# Side-chain swaps in a minibinder against a Roseburia glycosyltransferase

The target is a family 2 glycosyltransferase from Roseburia, possibly just one domain of it: MSEKVSVIVSVHNVAPFVAKCIESIGNQEYQNLEIILIDDGSTDNSGEICDVFAKKDNRIRVIHKRNAGVSAARNTGIEACTRDDICFVDGDDYVIPDYVRKLFLLQ

The starting design is an 81-residue helical minibinder: MSDSEIDARIKILKRQMLELKREMGLSEKAAKSLFIDFAIFRELKSKGNIKRARRLFKYIRKEIQTIMEKFKEKRRKAKKQ

Folding the sequences together gives this model.
Amino acid sequence: MSEKVSVIVSVHNVAPFVAKCIESIGNQEYQNLEIILIDDGSTDNSGEICDVFAKKDNRIRVIHKRNAGVSAARNTGIEACTRDDICFVDGDDYVIPDYVRKLFLLQ
Amino acid sequence: MSDSEIDARIKILKRQMLELKREMGLSEKAAKSLFIDFAIFRELKSKGNIKRARRLFKYIRKEIQTIMEKFKEKRRKAKKQ
């Protein structure tokens, strides 16, 4: 049975970058993912962009919360995730296609 | 791995991260991100949330291993030139 990996993305005012971030995670070679987008009180379109992606990909969940910083956002993601393996991606960054495989499936 | 072994391993990982920052050019952004993760780990442990603390430990360990592998690649390329 394939292990499901939880990818927790902290999002705060990164509208110019967040679509590419989410796409890079959704397009991972390892597809058995739970993707949790934590909208940390964004005042730009970041949260709306997250919602658009969640409608397109049933692996994506969005949690909108009051701004409290990256640490609080990561804690919220940890509390929401359902799998033993987790990783963090910042919403202004993106990942290479084999990122998850290299992180968790290498010996 | 027991909780006491994880505590010992987290201290080693933090030392390795500081060495990477000092000697290998780990960026300030990456170092700050890892420091946040270490702080979250300690908070989860202090609250007795062992399951989630173990999840975060696995991630921190793997991320540091990945960074160390990147530095090994850089050294191999530099040696061949």

The site on the target includes a strand running from Asp85 to Phe88, a helical stretch bearing Ser71, Arg74, Asn75, Ile78 and Glu79, and another helix bearing Leu103. Loops contribute Arg83, Asp84 and Asp92. The binder meets this surface with its second and third helices.

All structures and binding outcomes here are computed, not measured. Each variant is built on the best design so far, called the reference, and compared with it.

## Lysine in place of Arg55

With lysine in place of Arg55, on the binder's third helix, the variant is predicted to outperform the starting design. Arginine hydrogen-bonds to the backbone of the target's Arg83, lies against Arg83, Asp84 and Ile86, and forms a salt bridge with Asp84. Lysine keeps the backbone bond and the packing with Asp84 and Ile86, but drops the salt bridge. Its slimmer tip may suit this loop, although the contacts alone do not explain the gain. Lys55 is carried forward.

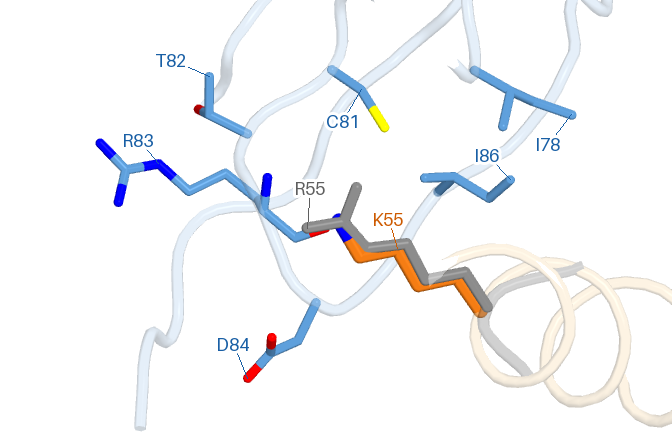
Lysine in place of Arg55 near the target's Arg83, Asp84 and Ile86, with the old side chain gray, the new one orange and target residues blue. Throughout, dashed lines are the polar contacts of just the one model drawn; the text counts only contacts that most of the models share.

## Tyrosine in place of Glu43

The complex with tyrosine in place of Glu43, on the second helix, is modelled as binding much less tightly than the reference. Glutamate only grazes the target's Asn75. Tyrosine settles against it, while the binder's Ile40 loses touch with it. A bulky ring may be awkward at this polar edge, and the added contact is no sign of a better design.

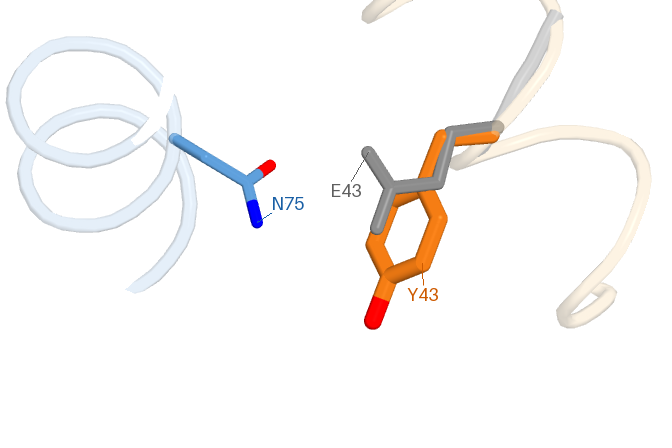
Tyrosine in place of Glu43, beside the target's Asn75.

## Glutamate in place of Arg52

With glutamate in place of Arg52, on the third helix, the predicted complex seems far more loosely bound. Arginine rests against the target's Ile78 and Glu79 and hydrogen-bonds to their backbone. Glutamate retains only the Ile78 contact, the binder shifts, and its Tyr59 loses a hydrogen bond to the target's Phe88 backbone. Glutamate cannot donate to backbone carbonyls and brings negative charge toward Glu79, which probably explains the loss.

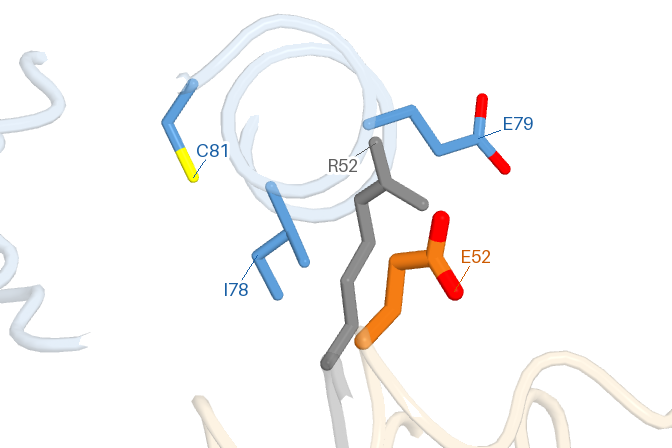
Glutamate in place of Arg52, with the target's Ile78, Glu79 and Cys81.

## Methionine in place of Ile36 and asparagine in place of Lys55

Methionine in place of Ile36, together with asparagine in place of Lys55, seems to hurt predicted binding badly. In the reference, Ile36 on the second helix sits against the target's Val70 and Ser71, while Lys55 reaches the Arg83 backbone. The variant has no reliable bound arrangement. Methionine is more flexible than isoleucine and asparagine is shorter than lysine, but neither swap can be singled out.

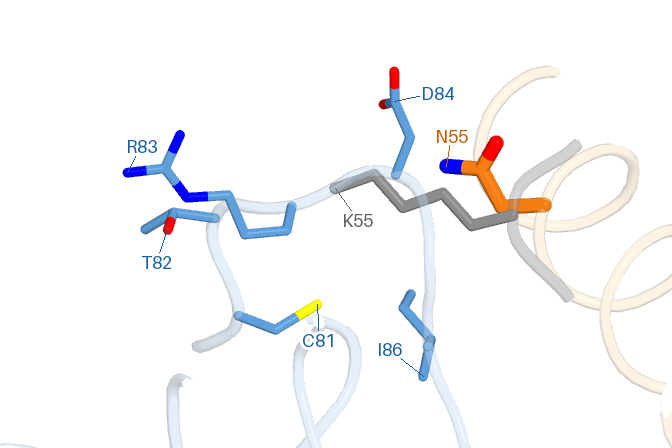
Asparagine in place of Lys55, near the target's Arg83, Asp84 and Ile86.

## Glutamine in place of Ile36

The variant with glutamine in place of Ile36 is predicted to be a much worse binder than the reference. Isoleucine's packing against the target's Val70 and Ser71 gives way to faint contact with those residues and Arg74. The binder's Ile40 also trades Asn75 for Ser71. This spot appears to prefer a compact, nonpolar side chain to a flexible amide.

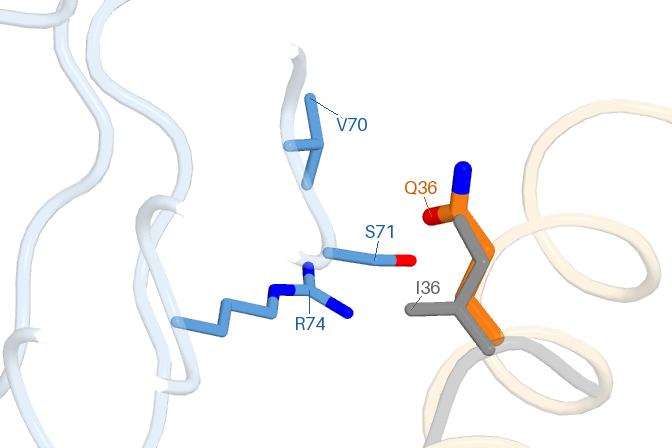
Glutamine in place of Ile36, with the target's Val70, Ser71 and Arg74.

## Valine in place of Met17 and methionine in place of Lys62

Introducing valine in place of Met17 and methionine in place of Lys62 increases the predicted affinity. Position 17, on the first helix, has no lasting contact with the target before or after. On the third helix, Lys62 lies against the target's Leu103, and methionine extends that contact to Gln107. Elsewhere, the binder's Glu63 gains a hydrogen bond to Tyr99 and its Ile40 loses Asn75.

An uncharged, greasy chain is a plausible partner for leucine, but the gain belongs to the pair of swaps. Both are carried forward.

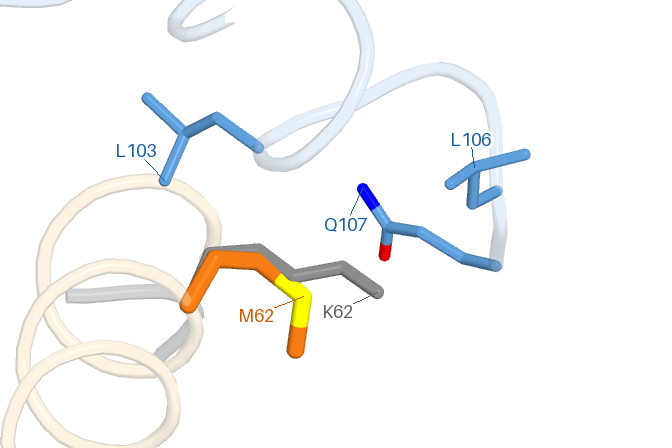
Methionine in place of Lys62, near the target's Leu103, Leu106 and Gln107.

## Arginine in place of Gln65

With arginine in place of Gln65, on the third helix, computed binding roughly parallels that of the reference. Glutamine makes no persistent contact, whereas arginine reaches the backbone of the target's Lys102 with a hydrogen bond. Such a bond at the rim may do little more than replace one with water. The reference keeps Gln65.

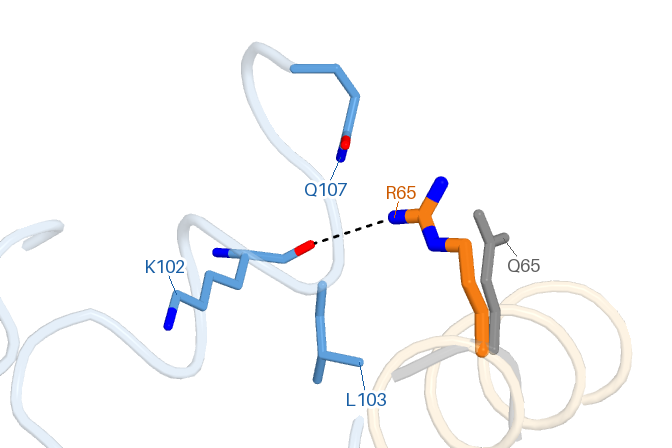
Arginine in place of Gln65, with the target's Lys102, Leu103 and Gln107.

## Glutamate in place of Ala8

The complex with glutamate in place of Ala8 is expected to bind about as tightly as the reference. Neither side chain engages the target from this position on the first helix, which presumably explains why the added charge is tolerated. Ala8 stays.

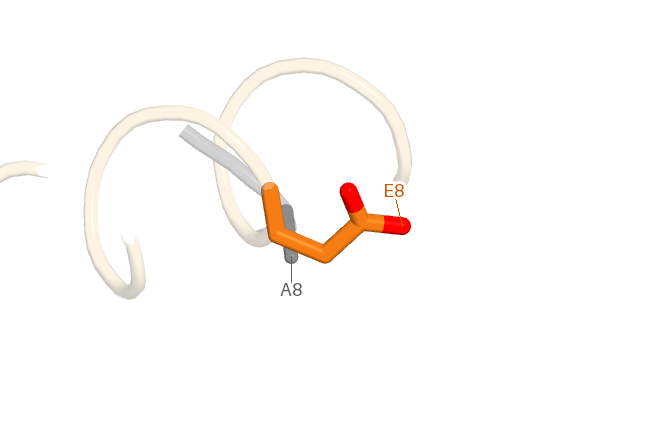
Glutamate in place of Ala8, with no target residue close enough to be drawn.

## Arginine in place of Ile40

With arginine in place of Ile40, the modelled complex seems far more loosely bound. Isoleucine, on the second helix, leans on the target's Arg74, whose side chain offers a nonpolar stem as well as a charged tip. The variant yields no dependable pose. A likely cause is that a long, charged chain fits poorly here, particularly beside another positive charge.

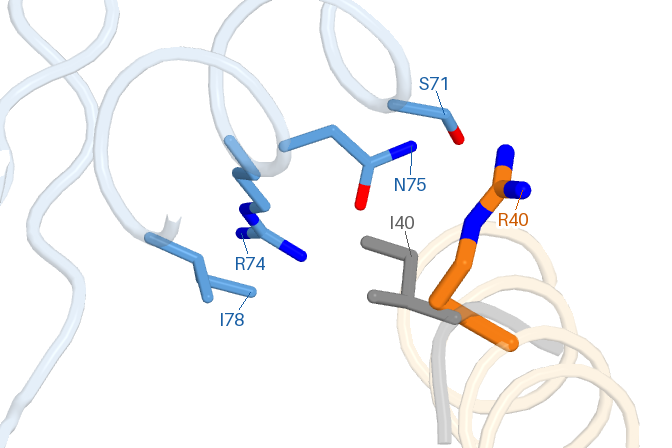
Arginine in place of Ile40, among the target's Ser71, Arg74, Asn75 and Ile78.

## Arginine in place of Glu63

Arginine in place of Glu63, on the third helix, looks roughly neutral for predicted binding. Glutamate's hydrogen bond to the target's Tyr99 disappears, and arginine merely brushes Tyr99 and Leu103. Since even a charge reversal is tolerated, that bond seems to contribute little. The reference keeps Glu63.

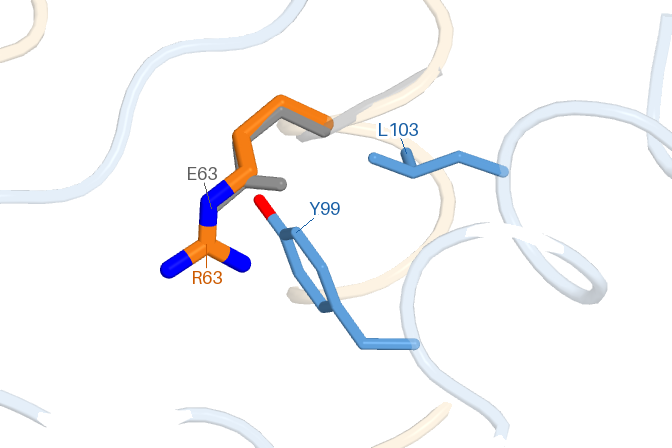
Arginine in place of Glu63, beside the target's Tyr99 and Leu103.

## Isoleucine in place of Met62

The variant with isoleucine in place of Met62 is predicted to be a worse binder than the reference. Isoleucine keeps methionine's contacts with the target's Leu103 and Gln107 and adds Phe104. Meanwhile, the binder's Lys58 loses Phe104, its Glu63 loses the bond to Tyr99, and its Asn49 gains a hydrogen bond to Glu79. Both side chains are hydrophobic, so shape probably matters: the stiff, branched one may unsettle its neighbors.

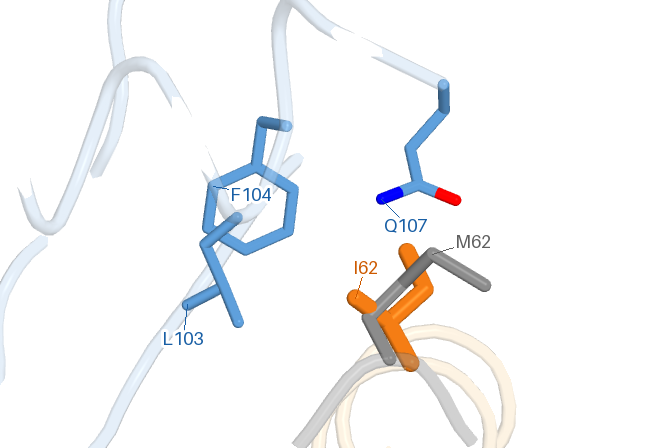
Isoleucine in place of Met62, with the target's Leu103, Phe104 and Gln107.

## Alanine in place of Leu56

Introducing alanine in place of Leu56 sharply decreases the predicted affinity. Leucine projects from the third helix onto Ile86 and Phe88, hydrophobic residues of the target's strand. With alanine, no convincing complex emerges. A lone methyl group probably leaves a gap where leucine keeps water away from this patch.

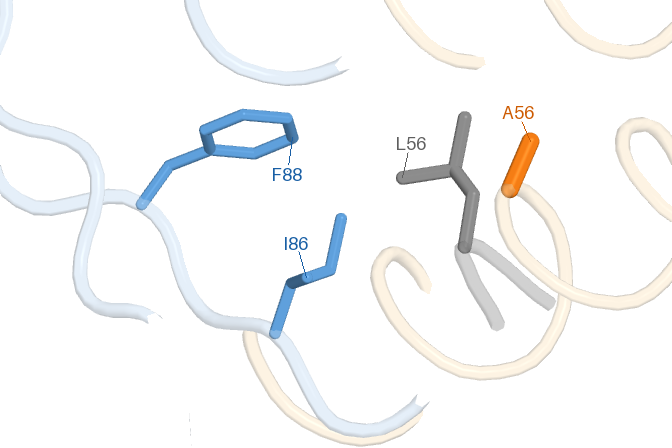
Alanine in place of Leu56, facing the target's Ile86 and Phe88.

## Glutamate in place of Asp37

With glutamate in place of Asp37, computed binding falls far below that of the reference. Aspartate, on the second helix, forms a salt bridge with the target's Arg74 and sits against Phe88. Glutamate has the same charge, yet the variant finds no trustworthy pose. The inference is that the space is tight, and an extra methylene misplaces the carboxylate.

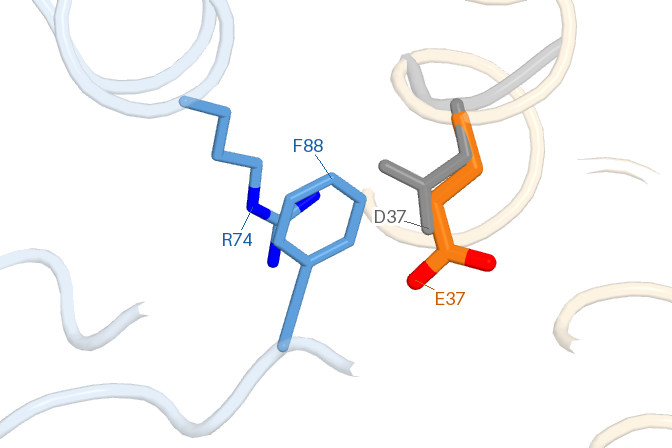
Glutamate in place of Asp37, with the target's Arg74 and Phe88.

## Alanine in place of Glu43

The complex with alanine in place of Glu43 is modelled as binding less tightly than the reference. Glutamate's light touch on the target's Asn75 is lost, and nothing replaces it. Both a small side chain and an aromatic one therefore trail glutamate, hinting that its charge or polarity is useful. So faint a contact does not fully explain the preference.

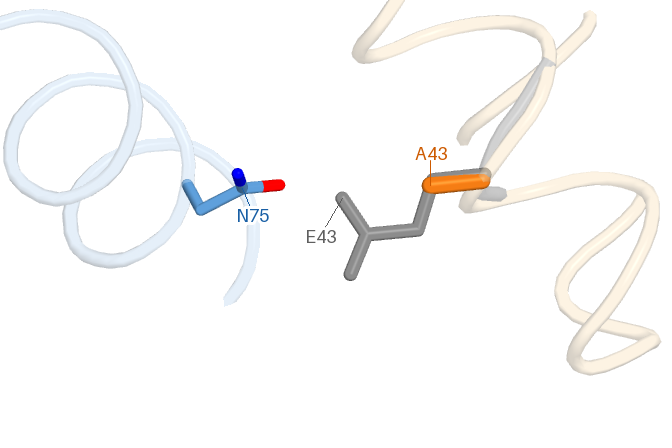
Alanine in place of Glu43, near the target's Asn75.

## Histidine in place of Lys58

With histidine in place of Lys58, on the third helix, the predicted complex seems more loosely bound. Lysine lies along the target's Asp85 and Phe104 and forms a salt bridge with Asp85. Histidine holds no stable contact, and a salt bridge that the reference makes between the binder's Arg52 and the target's Glu79 also goes. Shorter and mostly uncharged, histidine probably lacks both the reach and the attraction that Asp85 calls for.

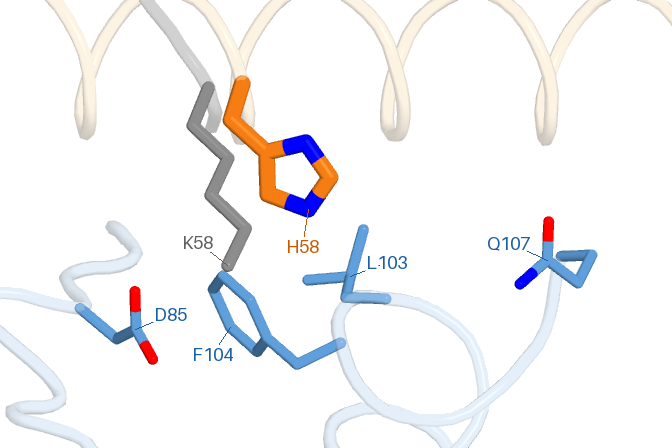
Histidine in place of Lys58, with the target's Asp85, Leu103 and Phe104.

## Glutamate in place of Ile40

Glutamate in place of Ile40 seems to hurt predicted binding severely. Where isoleucine rests against the target's Arg74, an acid could in principle form a salt bridge, but the variant has no credible bound pose. Since arginine fares similarly, repulsion cannot be the whole story at this position. Nonpolar packing is more likely what it needs.

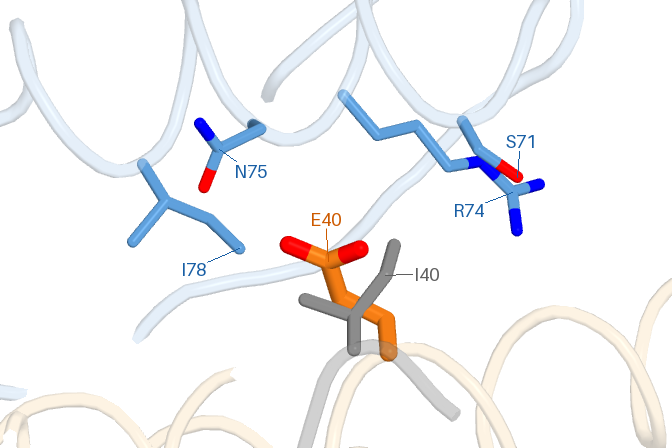
Glutamate in place of Ile40, among the target's Ser71, Arg74, Asn75 and Ile78.

## Glutamine in place of Tyr59

The variant with glutamine in place of Tyr59 is predicted to be a far worse binder than the reference. From the third helix, tyrosine contacts the target's Cys87, Phe88 and Leu103 and hydrogen-bonds to the Phe88 backbone, spanning strand and helix. With glutamine, the binder's placement becomes uncertain. An amide can form hydrogen bonds, but apparently cannot replace the broad ring.

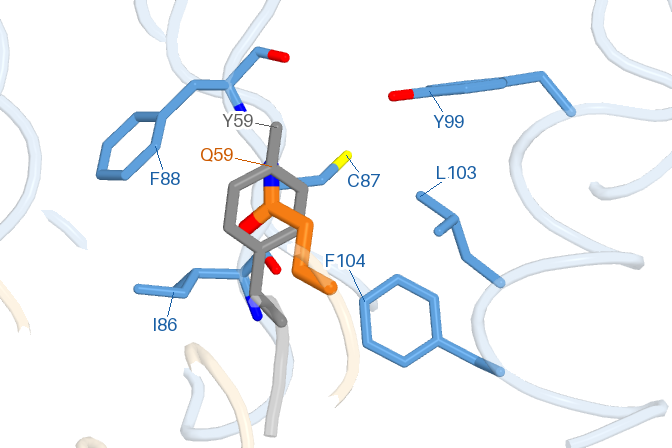
Glutamine in place of Tyr59, near the target's Cys87, Phe88 and Leu103.

## Histidine in place of Tyr59

Introducing histidine in place of Tyr59 greatly decreases the predicted affinity. Histidine packs against the target's Ile86, Cys87 and Phe88, but misses Leu103 and bonds to the backbone of Ile86 instead of Phe88. The binder also loses Arg52's salt bridge to Glu79, Lys55's contact with Ile86 and Lys58's with Phe104. Taken with glutamine, this suggests that the site needs tyrosine's full length and nonpolar area.

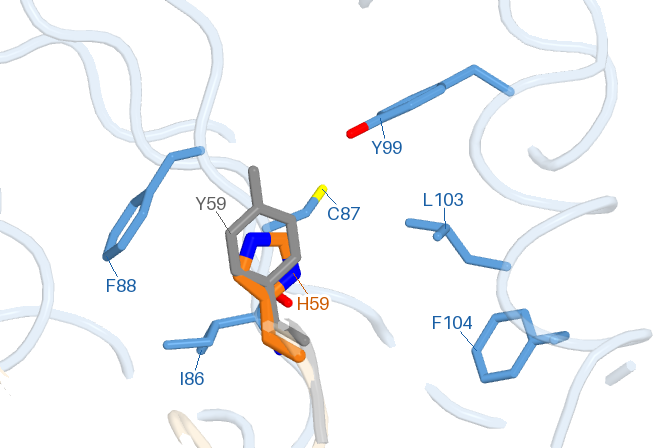
Histidine in place of Tyr59, near the target's Ile86, Cys87, Phe88 and Leu103.

## Tyrosine in place of Thr66

With tyrosine in place of Thr66, on the third helix, the variant is predicted to outperform the reference. Threonine hardly reaches the target's Leu103, while tyrosine lies against Tyr99 and Lys102. The binder's Met62 gives up its contact with Gln107. An aromatic ring pairs well with another ring and with lysine's hydrocarbon stem, so the gain probably comes from covering more of this helix. Tyr66 is carried forward.

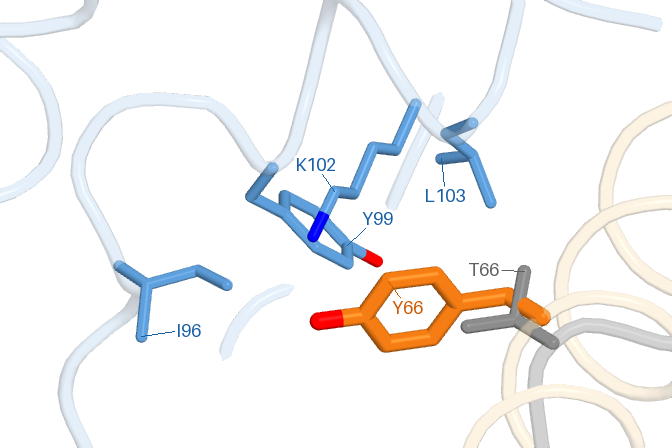
Tyrosine in place of Thr66, with the target's Tyr99, Lys102 and Leu103.

## The resulting design

The best design overall carries Val17, Lys55, Met62 and Tyr66. It is predicted to bind far better than the starting design, and its interface is modelled with confidence.

Its sequence is: MSDSEIDARIKILKRQVLELKREMGLSEKAAKSLFIDFAIFRELKSKGNIKRARKLFKYIRMEIQYIMEKFKEKRRKAKKQ

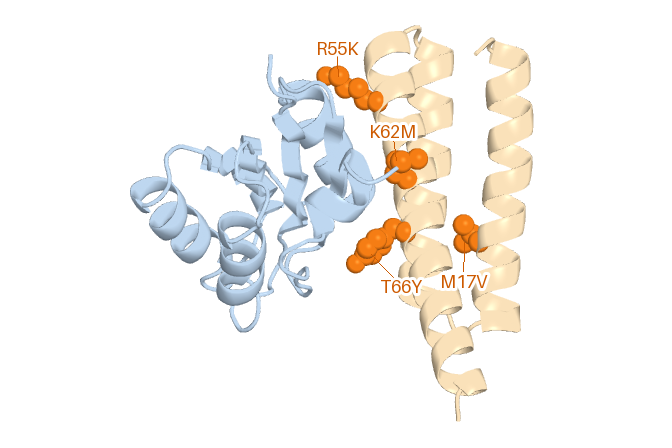
The whole final complex, with the target pale blue, the binder pale orange and the side chains that differ from the start as orange spheres.

## What this target wants from a binder

The predictions favor close nonpolar packing at the center. The binder's Leu56 covers the target's Ile86 and Phe88, and its Tyr59 joins that strand to Leu103 while bonding to the Phe88 backbone. The binder's Ile36 and Ile40 fit against the target's Ser71 and Arg74. Along the target helix running from Tyr99 to Phe104, the preferred binder residues are tyrosine at 66 and methionine over isoleucine at 62, though methionine's advantage over lysine is seen only together with Val17.

Around this center, the predictions favor charges of the right length: Asp37 for the target's Arg74, Arg52 for Ile78 and Glu79, Lys55 for the Arg83 backbone, and Lys58 for Asp85. Glutamate is also preferred at binder position 43. The binder's Lys29 pairs with the target's Asp92 and its Ser33 bonds to Arg74, but neither is tested. Binder positions 8, 63 and 65 tolerate the swaps tried.

The predictions argue against shrinking Leu56 or Tyr59, putting glutamine at 36 or either charge at 40, lengthening Asp37, reversing the charge of Arg52, and using histidine at 58 or tyrosine or alanine at 43. They favor side chains that match the local shape and chemistry, since an extra contact alone does not guarantee tighter modelled binding.